Designing a nanobody against an Oscillatoria inclusion body protein

The target is an inclusion body protein from Oscillatoria sp. SIO1A7, possibly a single domain of it: MATQPIAPRTINVLTVIDAETLVKNYQNHNPKTTADKPAFVSEHPQTIHMIASTGDSIHGSDSSELRVAAYVDDIIRWRAVSISIDTSYTVELYKFTKIDDKPTVITKPREIPSSTGRYWQAVVIAGSGTETYDLSFKILDRSGTELVYLTWDPYITAIKLKNKENKKSPA

The starting nanobody, numbered sequentially along its chain, is: QVQLQESGGGLVQPGGSLRLSCAASGSISSIIRIGWYRQAPGKQRELVAAIYSVGIIRYADSVKGRFTISRDNAKNTVYLQMNSLKPEDTAVYYCTALREETLQFYWGQGTQVTVSS

Predicted complex (target, then binder):
């Protein structure tokens, strides 16, 4: 069985966000957070948990710095949810901003509305390389009031697929 | 909703050339990527070349310098010029397209390329 993954695949990235902790720490942020000026969540790194399927992760699973195994033509999909069981808060990704000058790895991420929610996606267009994006989200209360606007800066990495033969004798 | 028709395959000697064509029809205004995959007997499919709507062109390392992908927008046709062909280029070549709205890949029926003396 050849195990080299050949694009195109869909790579799903779920981000679980501790919305209650973030609202508590950022709702009185000075100056007040806005969509154009979100606050970085740098002092609360354990509030952001990025998750992909086991075969898609190469580093940083369950953290704010997840790296996935993405090959050219793969589709990456991002969505975010609150960790809260009672759904007191909801979370919404609203902006992806490339923050480095490195060569392009993915197409510009775009939002896709669906009947079950919204997600963002892009297509991998490089055989290798890493980009850094700010992923910005907002947290809403039960009435739909937007409470805070926040951001973090994960990496997006493409892995060059090399034609490796099956290894018969690992050392 | 995208139909892809390949042509131009055949038998060629090593060092020879072939030109594959892929005519696209249907909902083609939303295609954000069009290109070619190939599959040799007993092997996984692999990317050969692709054009993305943002102007980026990608080639597999094994074909760089030998293959050239191009597009004729007036005819909605993508071409793969294959020069300096080698026996390891023997495969079925598939035209592939990605529509923005569905984000699923569409595949043609494939065209056989055989490089043999």
């Amino acid at each position: 069985m050849a195990t080299q993954p050949i694009a195109p695949r869909t790579i799903n990235v779920l981000t679980v966000i501790d919305a209650e902790t973030l609202v508590k720490n950022y709702q009185n942020h000075n100056p007040k957070t806005t969509a154009d000026k979100p606050a970085f969540v740098s002092e609360h790194p354990q509030t952001i948990h990025m998750i992909a399927s086991t075969g898609d992760s190469i580093h940083g699973s369950d953290s704010s710095e997840l790296r996935v195994a993405a090959y050219v033509d793969d589709i990456i999909r991002w969505r975010a949810v609150s960790i809260s069981i009672d759904t007191s808060y909801t979370v919404e990704l609203y902006k992806f901003t490339k923050i480095d000058d490195k060569p392009t790895v993915i197409t510009k991420p775009r939002e896709i509305p669906s009947s079950t929610g919204r997600y963002w996606q892009a297509v991998v267009i490089a055989g290798s390389g890493t980009e850094t994006y700010d992923l910005s989200f907002k947290i809403l209360d039960r009435s739909g009031t937007e409470l805070v606007y926040l951001t973090w800066d994960p990496y997006i990495t493409a892995i060059k697929l090399k034609n490796k033969e099956n290894k018969k004798s690992p050392a | 909703q995208v139909q892809l028709q390949e042509s131009g395959g055949g038998l060629v000697q090593p060092g020879g050339s072939l030109r594959l064509s892929c005519a696209a029809s249907g909902s083609i205004s939303s295609i954000i990527r069009i290109g070619w995959y190939r599959q040799a007997p007993g092997k996984q499919r692999e990317l050969v070349a692709a054009i993305y709507s943002v102007g980026i062109i990608r080639y597999a390392d094994s074909v760089k310098g030998r293959f050239t992908i191009s597009r004729d927008n007036a005819k909605n046709t993508v071409y793969l010029q294959m020069n300096s062909l080698k026996p390891e280029d023997t495969a079925v070549y598939y035209c592939t397209a990605l529509r923005e709205e569905t984000l699923q890949f569409y595949w043609g029926q494939g065209t056989q390329v055989t490089v043999s003396s």

Every structure and effect on binding described here comes from computation rather than experiment.

The first design, Y52S/F105Y, is predicted to be strongly damaging. In the starting nanobody, Y52 of CDR2 hydrogen-bonds to target D73 and rests against target I125, while F105 of CDR3 lies against target P8 and D73. Serine shortens one side chain and tyrosine adds a hydroxyl to the other. The variant has no reliable placement on the target, so the starting sequence remains the working design.

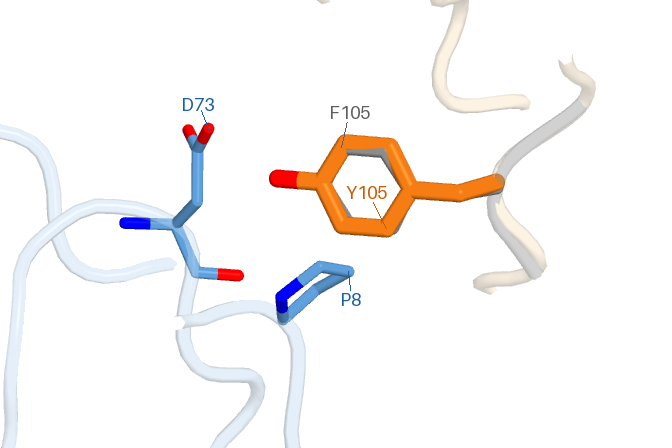
F105Y near target P8 and D73, with the variant overlaid on the earlier pose; old side chains are gray, new ones orange and target residues blue. Each close-up shows one of several predicted models, with close polar atoms joined by dashes; the description keeps to bonds found in a majority of the models.

The calculation strongly disfavors T102S/F105L, both in CDR3. T102 only grazes target R77, whereas F105 offers a broad ring to target P8 and D73. Losing that ring seems the likelier problem, but the changes come together and no dependable complex emerges to inspect.

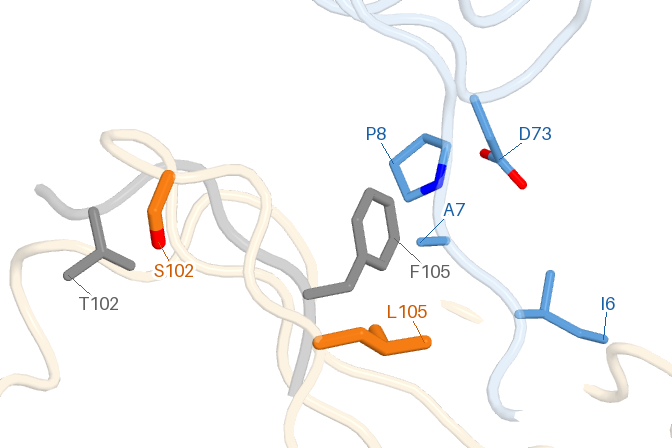
F105L and T102S with target I6, A7, P8 and D73.

R33I/Y52K is predicted to be severely damaging. R33 in CDR1 forms a salt bridge with target D73, so this design gives up both that charge pair and the hydrogen bond from Y52. Lysine could in principle pair with the aspartate, but the nanobody finds no convincing pose.

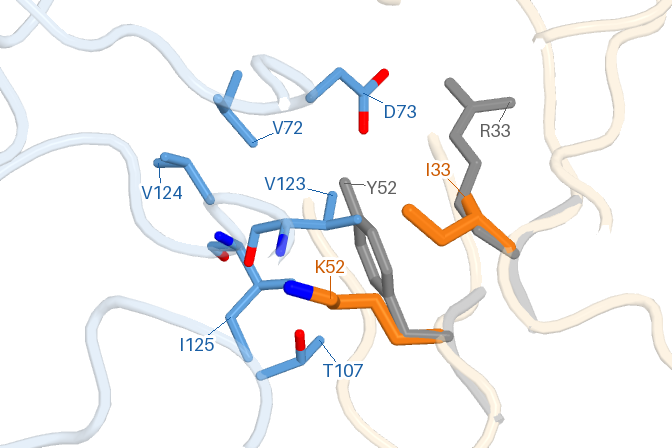
Y52K and R33I overlaid on the earlier pose, with target residues including D73 and I125.

Y52K/R58M is also heavily disfavored, and its position on the target is uncertain. R33 stays this time, while CDR2 loses the tyrosine and the arginine that lies against target A126. Keeping the salt bridge is evidently insufficient to offset these changes.

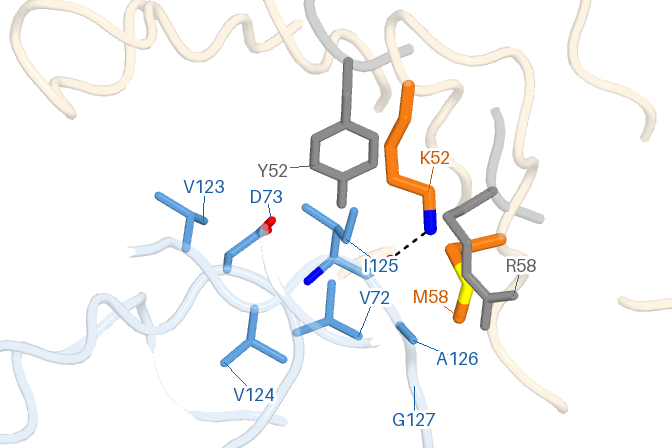
R58M and Y52K with target residues including D73, I125 and A126.

For Y52V/T102D, the predicted damage is again large. Valine is hydrophobic but short, and cannot replace the tyrosine's hydrogen bond to target D73. Aspartate adds a charge where T102 only brushed target R77. Without a trustworthy pose, their effects cannot be separated.

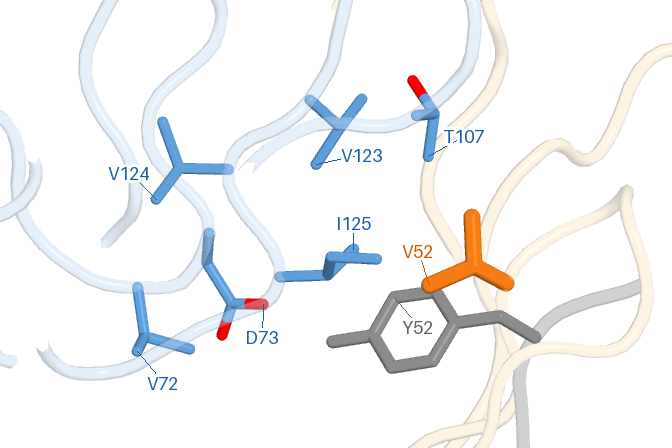
Y52V with target residues including V72, D73 and I125.

The calculation strongly disfavors Y52F/F105R. Phenylalanine keeps the ring at position 52 but lacks the hydroxyl that reaches target D73, and arginine puts a flexible, charged chain where F105 met target P8. No clear binding mode remains. Because F105 changes too, this does not establish that the hydroxyl is essential.

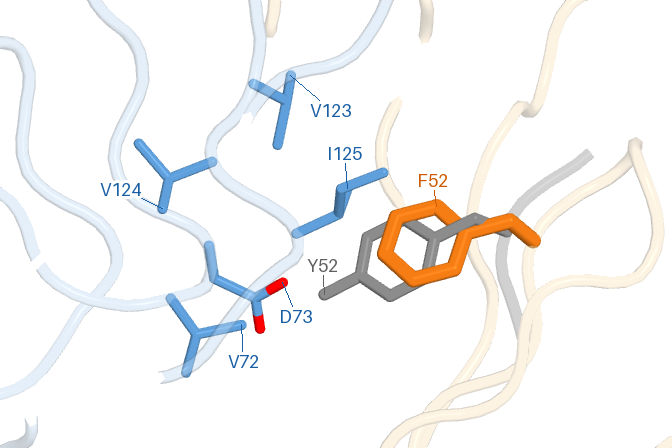
Y52F overlaid on the earlier pose, with target residues including D73 and I125.

R33N/T102M is predicted to be highly damaging, leaving no credible placement. Neutral asparagine cannot maintain the salt bridge to target D73, and methionine lengthens a side chain that was hardly in contact. Either change, or their combination, could be responsible.

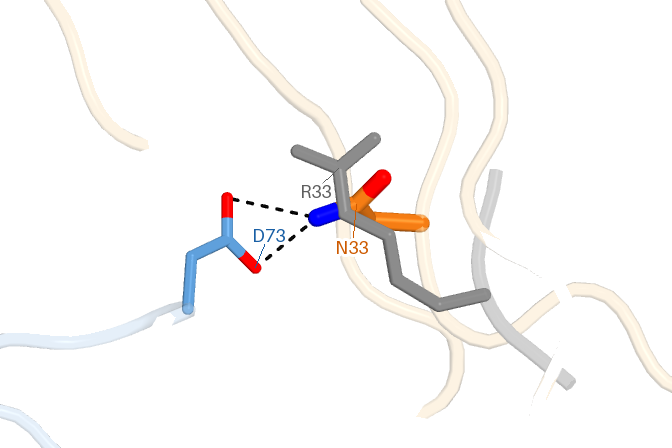
R33N beside target D73.

V54N/R58F, both in CDR2, is predicted to be advantageous. V54 had no stable contact, whereas N54 hydrogen-bonds to the backbone of target T104. R58 lay against target A126, and F58 instead meets target V72 and L161, nonpolar partners that plausibly suit an aromatic ring. The nanobody also shifts: framework Q44 leaves target I6, while framework R45 hydrogen-bonds to that residue's backbone and contacts target A7. The two changes are carried forward together as the working design.

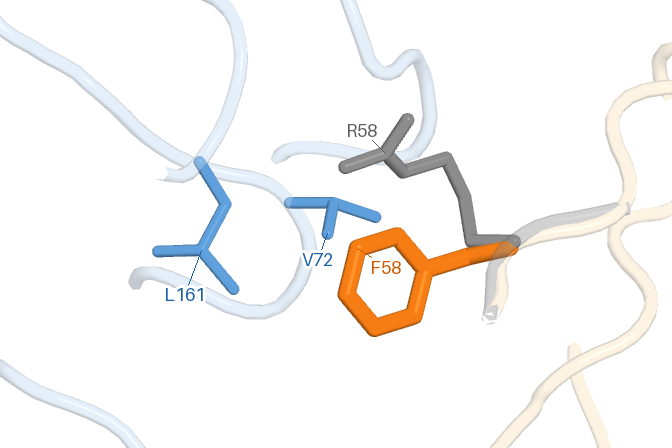
R58F with target V72 and L161, the old binder overlaid on the new pose.

The calculation favors I28T/R33G/I56N. In CDR1, position 28 has no lasting contact before or after, and glycine at 33 removes the salt bridge to target D73. In CDR2, I56 only skimmed target I125 and A126, but N56 hydrogen-bonds to the backbones of target T104 and I125. A small amide may suit these accessible loop backbones better than a hydrocarbon does. Nanobody L103 also gains contact with target A122 and V123. No single change can be credited, though the salt bridge is dispensable in this setting. All three enter the working design.

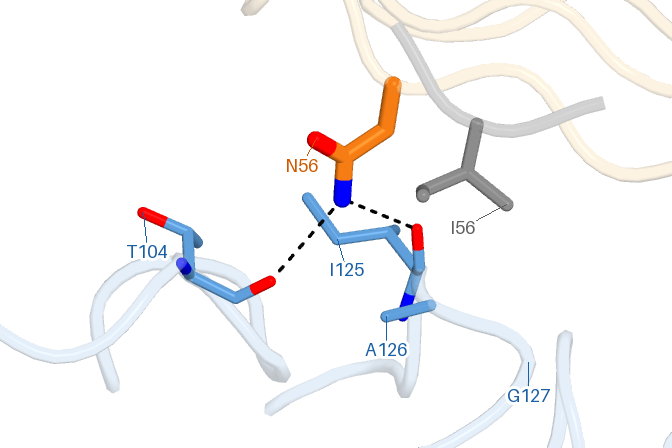
I56N with target T104, I125, A126 and G127.

R99I/T102L, in CDR3, is predicted to be advantageous and becomes the working design. Neither residue at 99 engages the target steadily. By this stage T102 makes a backbone hydrogen bond to target Q121, and L102 keeps it while adding side-chain contact with target I112. Pairing these hydrophobic side chains is a plausible source of the gain, although R99I may contribute indirectly.

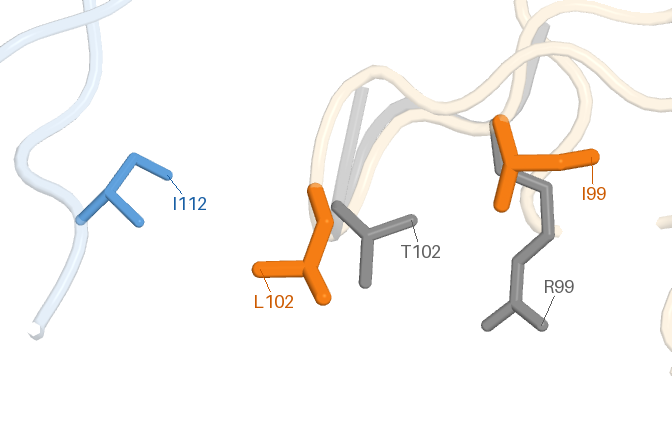
T102L and R99I with target I112.

The single change I34N in CDR1 is favored by the calculation. Neither isoleucine nor asparagine holds a contact with the target, so the interface does not explain the result. An effect on the nanobody's own conformation is possible. N34 joins the working design.

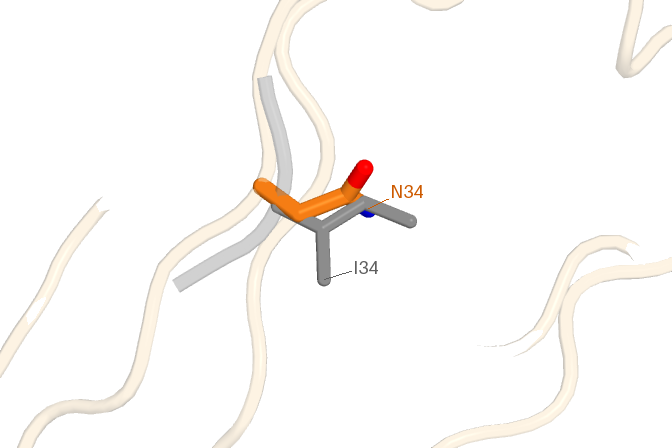
I34N, with no target residue near enough to be drawn.

N54S/L102F/L103V is predicted to be strongly damaging. N54 now only brushes target T104 and I125, and serine retains just a faint contact with I125. F102 keeps the backbone hydrogen bond to target Q121 but loses target I112. L103 lay against target R110, Q121 and A122, with its own backbone hydrogen bond to Q121; V103 loses that bond and meets target I75, Q121 and V123. Added contacts from nanobody Y37 and N56 do not compensate. Shape, as well as hydrophobicity, appears to matter in CDR3.

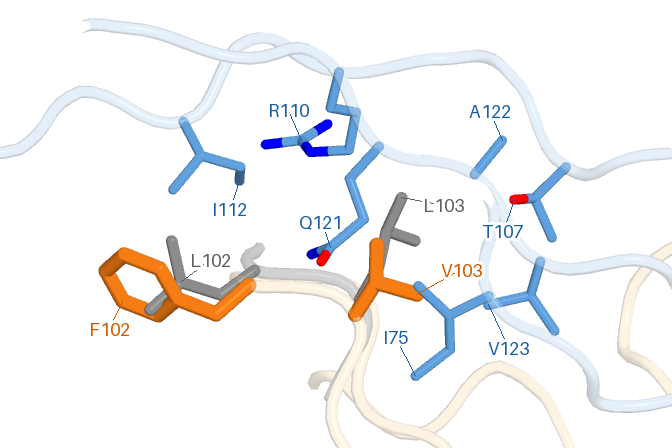
L103V and L102F with target residues including I75, R110, I112, Q121 and V123.

L102M is predicted to be tolerated, with essentially no change. Like leucine, methionine contacts target I112 and preserves the backbone hydrogen bond to target Q121, suggesting that either flexible nonpolar side chain serves here. The working design keeps L102.

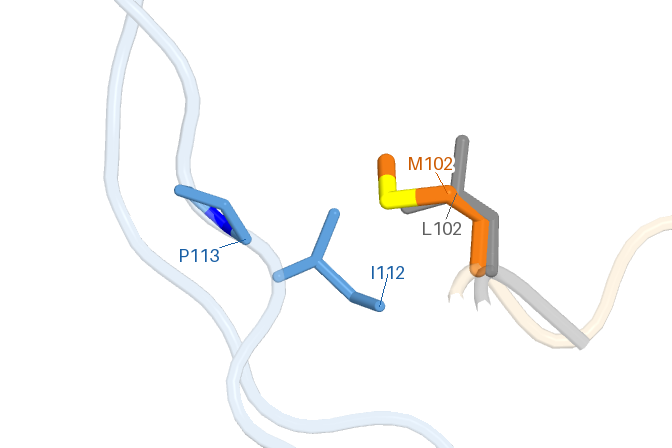
L102M with target I112 and P113.

The calculation disfavors N54M. Methionine turns the asparagine's light touch on target T104 and I125 into packing against target T107 and I125, and nanobody N56 also packs against I125. These added contacts do not account for the loss. The position may simply suit a smaller polar residue, and N54 stays.

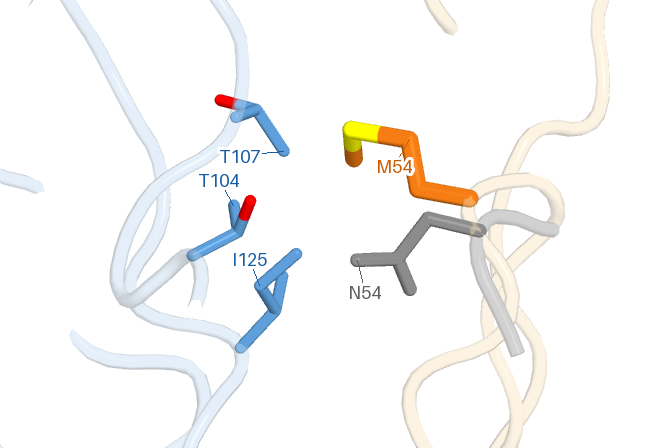
N54M with target T104, T107 and I125.

Y52L/F105M is predicted to be severely damaging. In the working design, Y52 covers target V72 and I125 and hydrogen-bonds to target D73, while F105 spans target P8, D73, I75 and V123. Both replacements are hydrophobic, but neither is flat and neither restores that hydrogen bond. The complex can no longer be modelled with confidence.

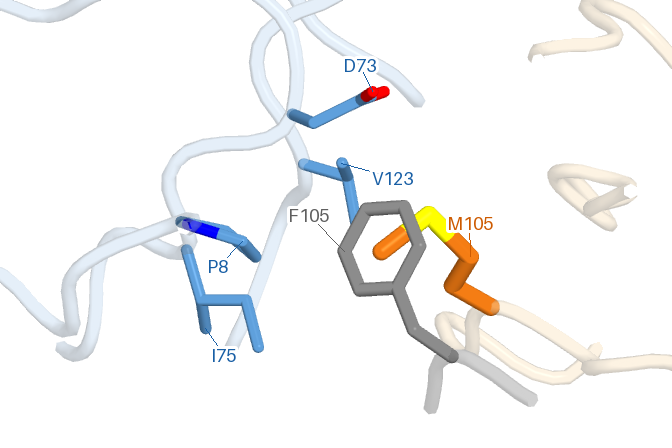
F105M with target P8, D73, I75 and V123.

Y52W/L98F, which enlarges both side chains, is strongly disfavored. W52 contacts target V123 and I125 but loses target V72 and the hydrogen bond to target D73. F98 in CDR3 touches target V123, as leucine did. Nearby, L102 loses target I112 and its backbone bond to target Q121, while L103 trades packing on Q121 for I112. The extra bulk may be displacing CDR3.

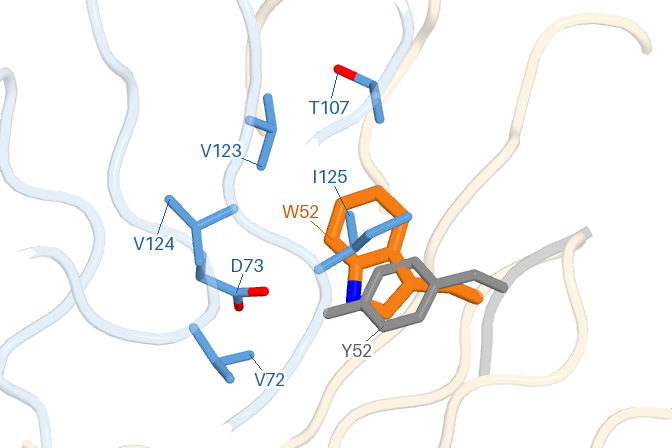
Y52W with target residues including V72, D73, V123 and I125.

Large predicted damage also follows N56L/L103P. Leucine touches target A126 but cannot make the asparagine's hydrogen bonds to the backbones of target T104 and I125. Proline, which restricts the backbone and lacks an amide hydrogen, keeps none of the contacts of L103. The pose shifts, and both 102 and 103 lose their backbone bonds to target Q121, so CDR2 and CDR3 appear to loosen together.

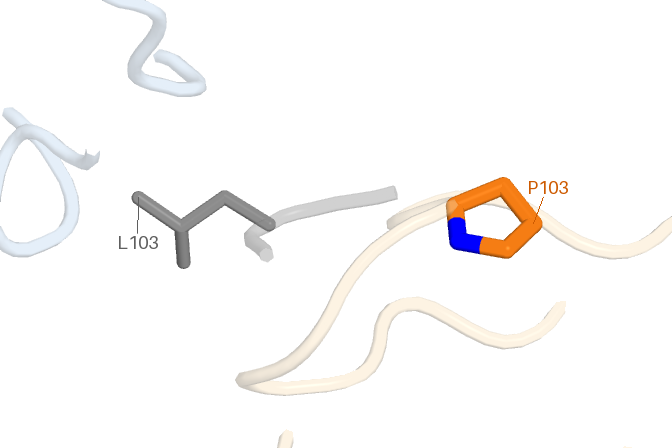
L103P with the old binder overlaid on the new pose and no target residue near enough to be drawn.

F105N alone is predicted to be damaging. Asparagine gains a hydrogen bond to target D73 but gives up the ring's packing against target P8, D73, I75 and V123. Nanobody L102 also loses target I112, and L103 loses target A122. The new polar bond seems a poor exchange for a broad surface that may also steady the loop.

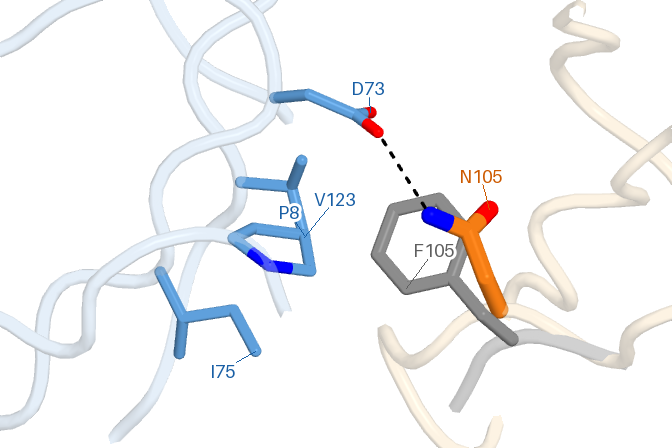
F105N with target P8, D73, I75 and V123.

The best design overall is therefore the working design carrying I28T/R33G/I34N/V54N/I56N/R58F/R99I/T102L. The calculation favors it greatly over the start and models its interface with confidence. Its sequence is: QVQLQESGGGLVQPGGSLRLSCAASGSTSSIIGNGWYRQAPGKQRELVAAIYSNGNIFYADSVKGRFTISRDNAKNTVYLQMNSLKPEDTAVYYCTALIEELLQFYWGQGTQVTVSS

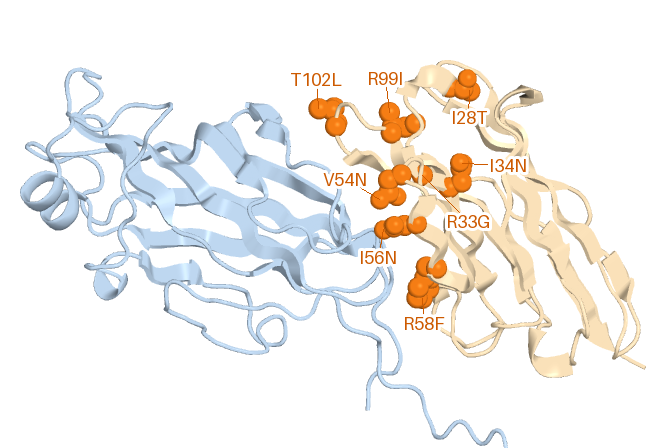
The final complex, with the target pale blue, the nanobody pale orange and side chains that differ from the start as orange spheres.

Against this target, the predictions favor aromatic residues around D73 and its nonpolar neighbors. Nanobody Y37 and Y52 hydrogen-bond to that aspartate, F105 covers target P8, I75 and V123, and L47, Y52 and F58 meet target V72. Every design replacing Y52 or F105 is disfavored, although only F105N isolates either position.

In CDR3, the predictions favor leucine or methionine at 102 against target I112, leucine at 98 and 103, and a backbone able to hydrogen-bond to target Q121. In CDR2, the favored design uses asparagine at 56 to reach the backbones of target T104 and I125. Asparagine is also preferred to methionine at 54 and to isoleucine at 34, for reasons the contacts leave open. Salt bridges from nanobody E100 to target R110 and from D61 to target K160 complete the interface, though neither is tested by a change.

The calculation argues against exchanging the ring at 105 for a small polar group, lengthening 54 with methionine, and combinations that add bulk at 52 and 98 or disturb the backbone bonds at 102 and 103.